# Reading a nanobody interface on aminoglycoside 3'-phosphotransferase

The starting design is a nanobody (VHH) modelled against aminoglycoside 3'-phosphotransferase, an antibiotic-resistance enzyme from Pseudomonadota.

Target sequence: MRPLDLPPGWVRNIDLVPQTIGESGAWVYRAGAAHFIKSEPISPLAELPGEIERLRWLHDTGLPCPAVIDAADHGGRHWLLMTAVPGHDLASTPGVTSEVTAETAIRVVAEALRQLHGLDPASCPFDHRASIRVAAASARYHAGLYDGNDPDQGPADYARLIAGVPTAEDLVVTHGDACFPNFMAEDGHFTGFIDCGRLGVADRYQDLALACRSLDWNYGAASIPAFLAAYGIAEPDRAKLEWYTLLDEFF

Starting nanobody: QVQLQESGGGLVQAGGSLRLSCAASGSLLSAIRMGWYRQAPGKQRELVAAIRPSGFLIYANSVKGRFTISRDNAANTVYLQMNSLKPEDTAVYYCNVRLKGYLGVYEDYWGQGTQVTVSS

In silico complex, binder last:
């Protein structure tokens, strides 16, 4: 096994433990006890440069997330060295045996999103309003990157996306990928966000839809009212829940 | 660790039905897709059907209208109901779960496979 070709000046003799390696060519390594390295190939579709910018911004707000230690382009790849966030993510990871209850997941996710969505959206430079996200989804769809392989269902899904674009948006700073693996917790309480590459100003339902999707998938739809109540919504906008769930399918 | 165990394969005559089951052990809290692939001798593994947390279902064109995927969350089990089976459905069928891995990379887990043989 060849050593990783790390950026110049990065520690070469630290124990790098692989965490996950996805089909996209992205790499994640634990670097000692307190750090992670993330890397991906340089390409027009690379997400890591945007994640680095978002982590720097989010860290400066005082909300818990990885701190960027260093970032570099090297050997045809983007590289990120960052701090670890304490705790464990809400989803099972390889080697974790304890199960997260619906009550704990609801508390952690509602706590995290109330904090994030409480930030001043005018202070966030990342624009993810519906018109921008729909343009990106449209470009992906027409480039053949939509993963529905049913020739009737794909065009129907796209038509629904275009027809249902919200005309009014309740803008907040959103995580952009508010699913269980991206919330860290310890002792039943939120300890930080991870995978922040899609953070930006959008309707709060960008996050609420994906959180509800995670709850429904793992605990059933009966868990959703308790989460929305803990977040602070008594009467959810079901059209937005459905539309933002559909939007995510294009990414 | 997610472990997947398929069952329900076997020999059936054309026009018959089979129901495949995939029991998952371990946590699926990060699962972003569950489904079935198949591989016939000398061919590449191909998607047959999948279910996503959004409720979206995906079917290969060759099985649409004949096969139905479903999930029982309480039993942590995914099913593939296969009706109107044809000899060209003969393959090893694999259960697949895709998880969102730590820090945003994806992992795929596979079962051992179950043989489906459709005789004319």
């Amino acid at each position: 096994m060849r050593p990783l070709d790390l950026p110049p000046g990065w520690v070469r003799n630290i124990d790098l433990v692989p965490q996950t390696i996805g089909e996209s060519g992205a790499w994640v390594y634990r670097a000692g006890a307190a750090h992670f390295i993330k890397s991906e190939p340089i390409s027009p579709l690379a997400e890591l440069p945007g994640e680095i910018e978002r982590l720097r911004w989010l860290h400066d707000t005082g909300l818990p997330c990885p701190a960027v230690i260093d970032a570099a382009d090297h050997g045809g790849r983007h590289w990120l060295l960052m701090t670890a966030v304490p705790g464990h993510d809400l989803a099972s990871t390889p080697g974790v045996t304890s199960e997260v209850t619906a009550e704990t997941a609801i508390r952690v996710v509602a706590e995290a999103l109330r904090q994030l969505h409480g930030l001043d959206p005018a202070s966030c430079p990342f624009d993810h309003r519906a018109s921008i996200r729909v343009a990106a989804a449209s470009a992906r769809y027409h480039a053949g990157l939509y993963d529905g392989n049913d020739p009737d269902q794909g065009p129907a899904d796209y038509a629904r996306l275009i027809a249902g674009v919200p005309t009014a948006e309740d803008l907040v700073v959103t995580h952009g990928d508010a699913c269980f693996p991206n919330f860290m917790a310890e002792d039943g309480h939120f300890t930080g966000f991870i995978d922040c590459g899609r953070l930006g100003v959008a309707d709060r339902y960008q996050d609420l839809a994906l959180a509800c999707r995670s709850l429904d998938w793992n605990y059933g739809a009966a868990s959703i009212p308790a989460f929305l109540a803990a977040y602070g919504i008594a009467e959810p906008d079901r059209a937005k829940l459905e539309w933002y769930t559909l939007l995510d399918e294009f990414f | 660790q997610v472990q997947l165990q398929e069952s329900g394969g076997g020999l059936v005559q054309a026009g018959g039905s089979l129901r495949l089951s995939c029991a998952a052990s371990g946590s699926l809290l990060s699962a972003i897709r569950m489904g079935w692939y198949r591989q016939a001798p000398g061919k590449q593994r191909e998607l047959v059907a999948a279910i996503r947390p959004s409720g979206f279902l995906i079917y290969a064109n060759s099985v649409k209208g004949r096969f139905t995927i479903s999930r029982d969350n309480a039993a942590n089990t995914v099913y593939l109901q296969m009706n109107s089976l044809k000899p060209e459905d003969t393959a090893v069928y694999y259960c697949n779960v895709r998880l969102k891995g730590y820090l945003g990379v994806y992992e795929d887990y596979w079962g051992q496979g179950t043989q489906v043989t459709v005789s004319s």

Residues are numbered sequentially along each chain, without an antibody numbering scheme. All structures and outcomes here come from computation, not experiment.

The nanobody's CDR1 and CDR2 gather around the target's helical W217, and CDR2 also meets the acidic D147, D157 and E249. CDR3 lays Y102 and L103 against a hydrophobic patch formed by target V28, F36, M82, M184 and I194, while K100 pairs with target D177 and D195.

Each candidate is compared with the reference, the best design so far. Substitutions always belong to the nanobody.

## 1. R52→Y/Y106→S

This candidate is predicted to bind far more weakly. In CDR2, R52 forms salt bridges with target D147 and E249, which neutral tyrosine cannot replace, whereas CDR3's Y106 only grazes the target. The candidate has no reliable pose, so the lost charge is only a suspected cause. The starting design remains the reference.

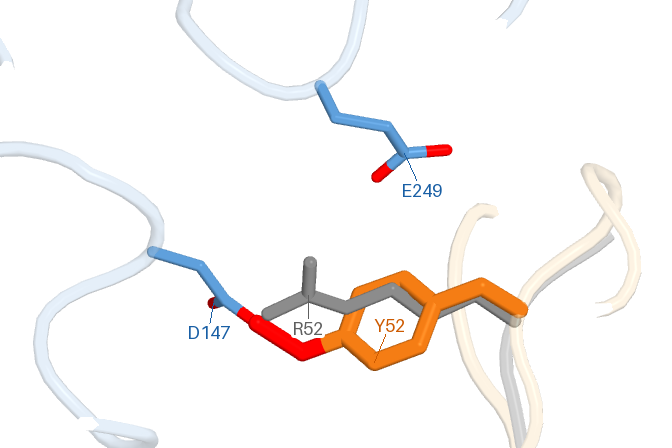
R52→Y is shown with target D147 and E249, with the old side chain gray, the new one orange and target residues blue. Throughout, dashed lines are the polar contacts of just the one model drawn; the description keeps to bonds found in a majority of the models.

## 2. A31→W/R52→L

The pair is predicted to be severely damaging and is discarded. CDR1's small A31 touches target W217 and makes a backbone hydrogen bond to it. Tryptophan could crowd that spot, while leucine again removes R52's charge. With the pose uncertain, these effects cannot be separated.

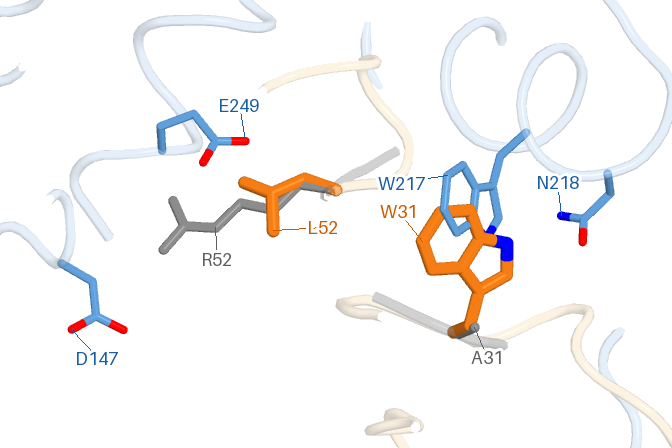
R52→L and A31→W are laid onto the earlier pose beside target D147, W217, N218 and E249.

## 3. Y102→G/E107→Q

These CDR3 substitutions are predicted to be tolerated, leaving the reference in place. Glycine gives up Y102's contacts with target F36, M184 and I194, and position 107 loses a faint touch on target T20. Nanobody K100 also loses its salt bridge to target D195. The contacts do not explain why this costs so little, but the ring at 102 appears dispensable here.

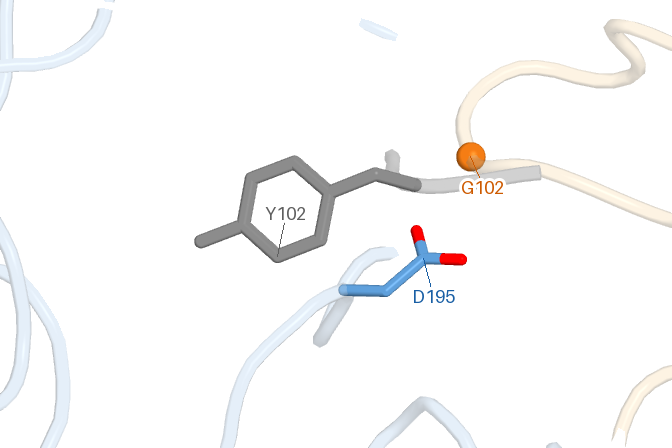
Y102→G is shown with target D195, with the old binder laid onto the new pose.

## 4. S54→T/Y102→L

Much weaker binding is predicted, and neither substitution is kept. CDR2's S54 hydrogen-bonds to target E249; threonine retains a hydroxyl but adds a potentially crowding methyl group. Leucine replaces the ring on the hydrophobic patch. Because candidate 3 tolerates losing that ring, suspicion leans toward position 54, though there is no dependable pose to inspect.

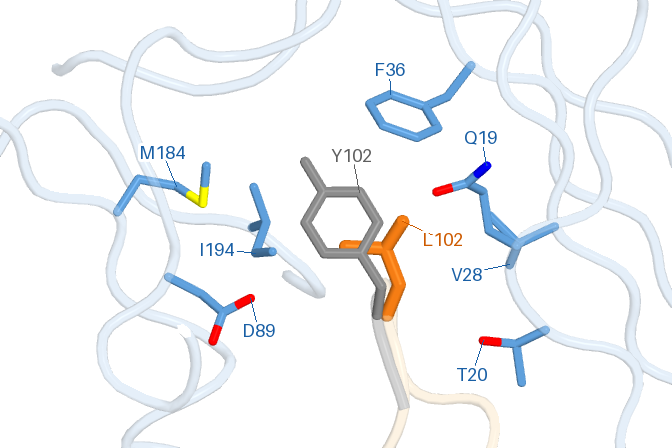
Y102→L is shown with target residues including F36, M184 and I194.

## 5. S27→D/Y102→K/D108→F

This combination is predicted to bind more weakly and is dropped. CDR1's position 27 trades a hydrogen bond to target S92 for packing against A91, S92 and T93. K102 only skims target V28, F36 and D89, while F108 gains contact with target E23. A charge beside the hydrophobic patch may cost more than an empty space, but the other substitutions could also be responsible.

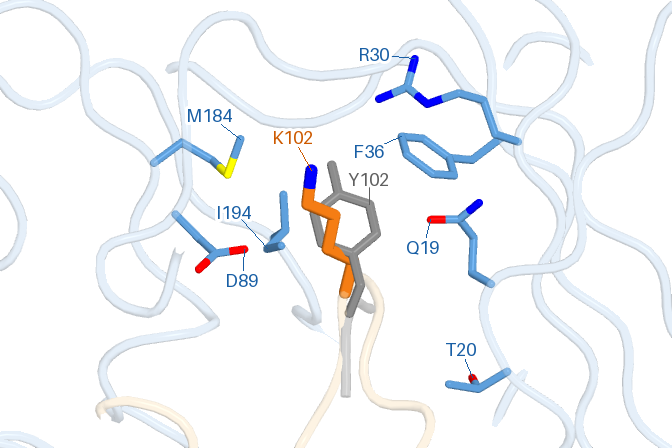
Y102→K is shown with target residues including F36, D89, M184 and I194.

## 6. R52→D/P53→M

The prediction is for far weaker binding, so the reference stands. Aspartate puts a negative charge where R52 pairs with target D147 and E249, inviting repulsion. Methionine replaces the rigid P53, which rests against target R213 and W217. No convincing pose emerges to test either explanation.

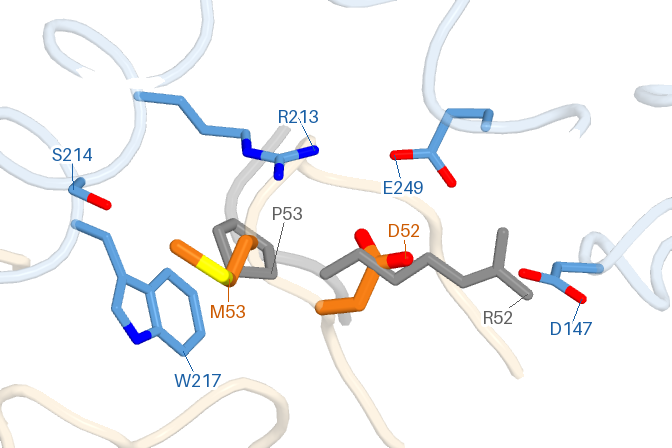
R52→D and P53→M are shown with target D147, R213, S214, W217 and E249.

## 7. L28→M/I32→V

These CDR1 substitutions are predicted to be advantageous, and the candidate becomes the reference. M28, like the leucine before it, brushes target N218, and V32 gains slight contact with target W217. Elsewhere, nanobody L29 now meets target L90, and nanobody Y59 makes a backbone hydrogen bond to target D150. The benefit may be indirect, through how the loops settle.

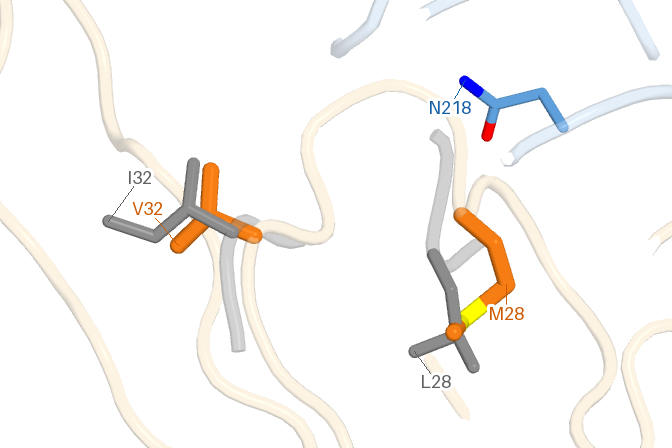
L28→M and I32→V are shown with target N218.

## 8. S30→G/Y59→F

This pair is predicted to be tolerated, with essentially no change, and is not adopted. Glycine loosens CDR1's contact with target A91 and P181. In CDR2, F59 lacks Y59's backbone hydrogen bond to target D150 and only grazes it. Neither interaction seems essential.

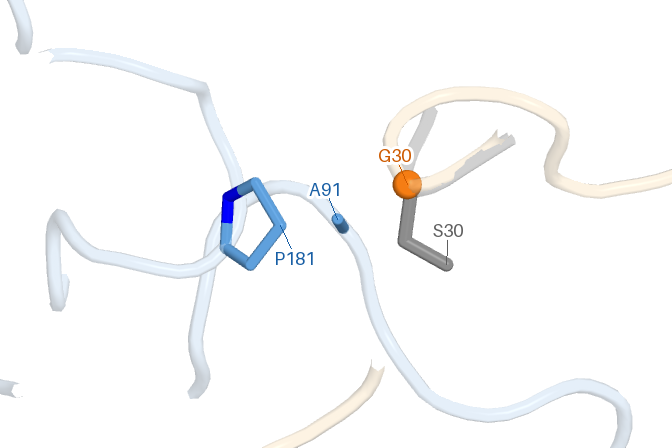
S30→G is shown with target A91 and P181.

## 9. S54→A/F56→W

The candidate is predicted to bind more weakly and is set aside. Alanine cannot make S54's hydrogen bond to target E249. Also in CDR2, W56 keeps F56's contacts with target D157 and E249 and reaches Y146, but loses G148, N149 and L246. Nanobody M34 loses contact with target W217 too. Either the missing hydroxyl or the larger ring could unsettle this region.

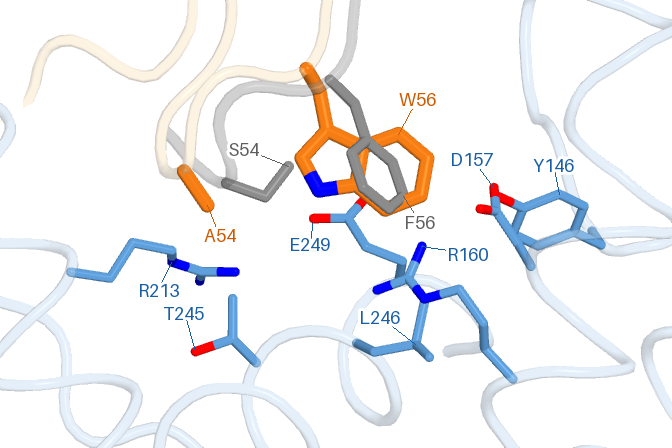
F56→W and S54→A are shown with target residues including Y146, D157, L246 and E249.

## 10. P53→E/I58→V

These CDR2 substitutions are predicted to be damaging and are not retained. E53 preserves contact with target R213 and W217, adding a salt bridge to R213 and a hydrogen bond to S214. V58 still touches target N149. However, nanobody R52 and S54 lose packing against target G148 and E249, respectively. Proline's hold on the loop's shape may be worth more than the new bonds.

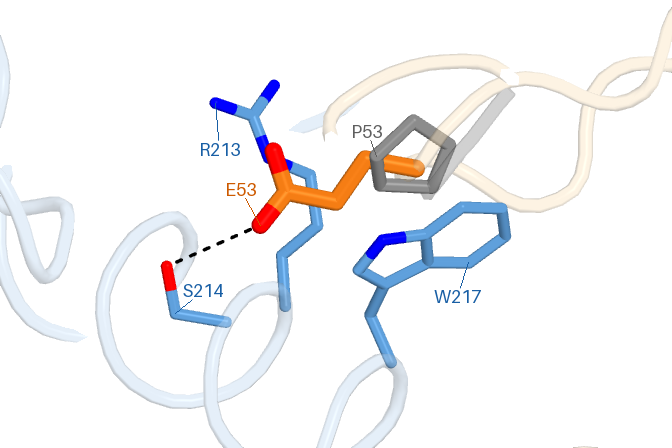
P53→E is shown with target R213, S214 and W217.

## 11. A31→N/R52→D/S54→D

Binding is predicted to be far weaker, and the reference is unchanged. Both R52 and S54 bond to target E249, so aspartates here would face a like charge. Asparagine also brings a polar group near target W217. Repulsion is a reasonable inference, although the model finds no trustworthy pose.

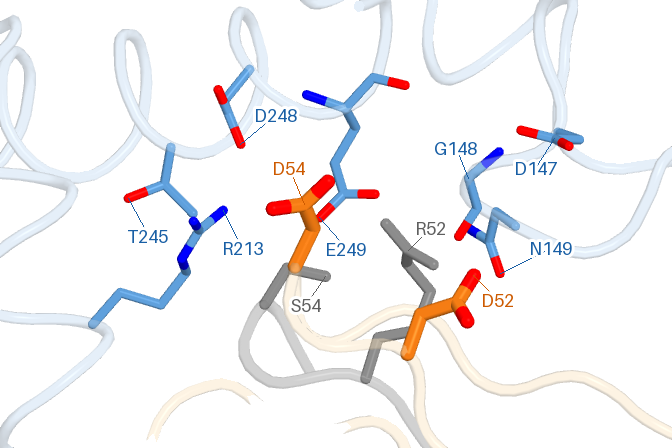
S54→D and R52→D are laid onto the earlier pose beside target residues including D147, G148 and E249.

## 12. I58→Y/L103→Q

This candidate is predicted to bind more weakly and is not carried forward. Y58 loses contact with target N149 and just reaches P151. Q103 keeps target V28 and M82 but loses F36, I194 and a backbone hydrogen bond to K38. A polar amide probably suits this greasy patch less well than leucine, though position 58 may share the cost.

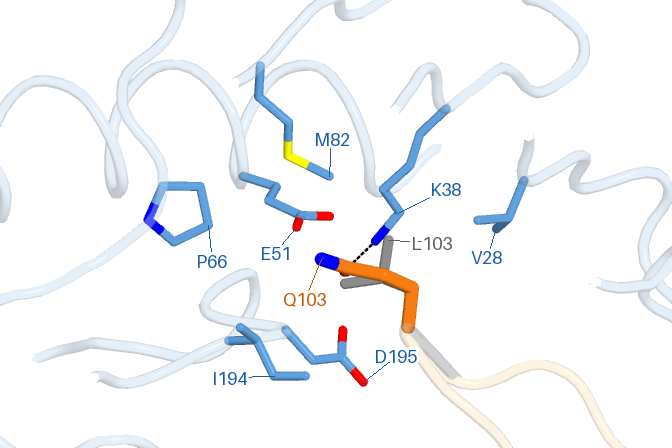
L103→Q is shown with target residues including V28, K38, M82 and I194.

## 13. A31→V/F56→R/Y102→F

Tighter binding is predicted, making this the new reference. R56 replaces phenylalanine's packing with hydrogen bonds to target Y146 and the D147 backbone, plus a salt bridge to D157. V31 lies against target W217 without the earlier backbone bond, and F102 preserves tyrosine's hydrophobic contacts. A positive charge in acidic surroundings is an attractive explanation, but no candidate isolates it.

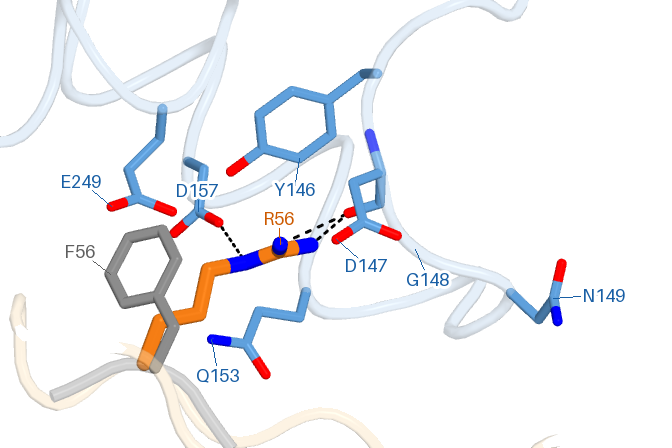
F56→R is shown with target residues including Y146, D147, D157 and E249.

## 14. R33→A/G101→L

The pair is predicted to be advantageous and joins the reference. In CDR1, alanine gives up R33's salt bridge to target D147. In CDR3, L101 only brushes target P181, as glycine does. Nanobody S54 gains packing against target E249, but the contacts do not clearly account for the improvement.

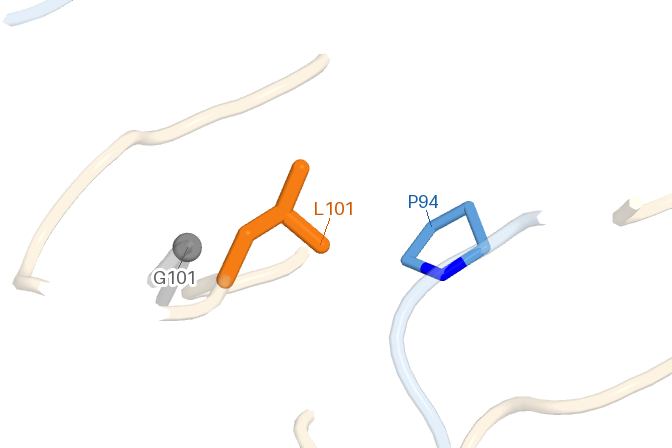
G101→L is shown with target P94.

## 15. V31→L/S54→R/R56→D

This combination is predicted to bind far more weakly and is discarded. In the current reference, R56 bonds to target Y146 and forms its salt bridge with E249, which aspartate would likely repel. Arginine at 54 offers a suitable charge but much more bulk than serine, and leucine enlarges the residue against target W217. Without a credible pose, the cause remains open.

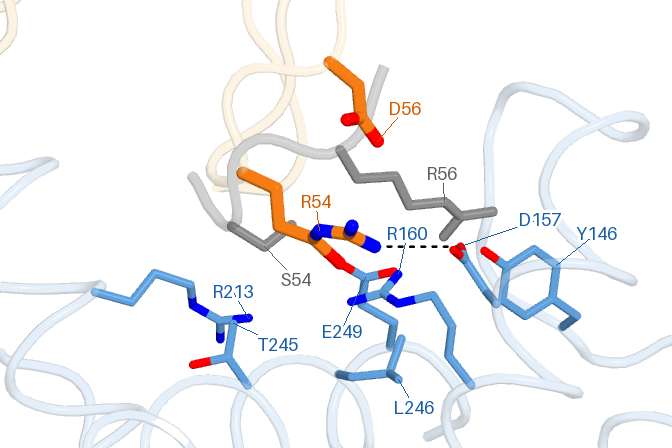
S54→R and R56→D are shown with target residues including Y146, D157, R213 and E249.

## What the target wants from a binder

The best design is candidate 14, carrying L28→M/A31→V/I32→V/R33→A/F56→R/G101→L/Y102→F. Its modelled interface is confident, and it is predicted to bind far more tightly than the start.

Final nanobody: QVQLQESGGGLVQAGGSLRLSCAASGSMLSVVAMGWYRQAPGKQRELVAAIRPSGRLIYANSVKGRFTISRDNAANTVYLQMNSLKPEDTAVYYCNVRLKLFLGVYEDYWGQGTQVTVSS

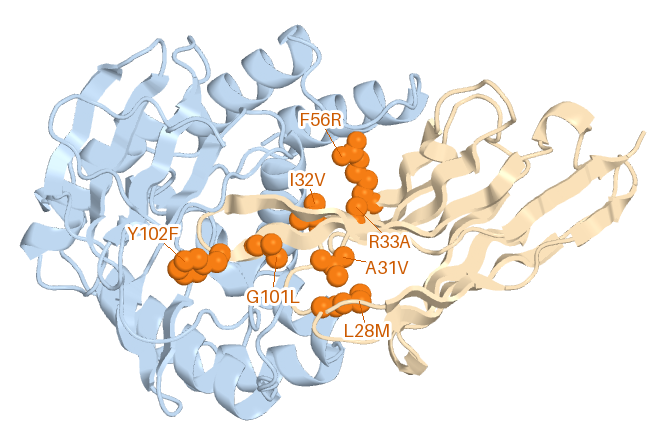
The final complex shows the target in pale blue, the nanobody in pale orange and side chains that differ from the start as orange spheres.

Because substitutions come in groups, these preferences are inferences. At target D147, D157 and E249, the predictions favor arginines at nanobody positions 52 and 56, with a small serine at 54. Every candidate replacing R52 loses its reliable pose, and every one replacing S54 fares worse.

Around target W217, they favor compact nonpolar residues, V31 and P53, supported by nanobody M34, I51 and R71, with L29 beside target N218. On the hydrophobic patch, they favor leucine at nanobody position 103, while 102 accommodates an aromatic ring without strictly needing one. Nanobody K100 and K64 supply further salt bridges, though neither is substituted.

The predictions argue against acidic side chains in CDR2, added bulk at 54, large residues at 31, and lysine or glutamine on the hydrophobic patch. They also caution against judging a design by salt bridges alone, since a candidate can gain one and fare worse, or lose one and improve.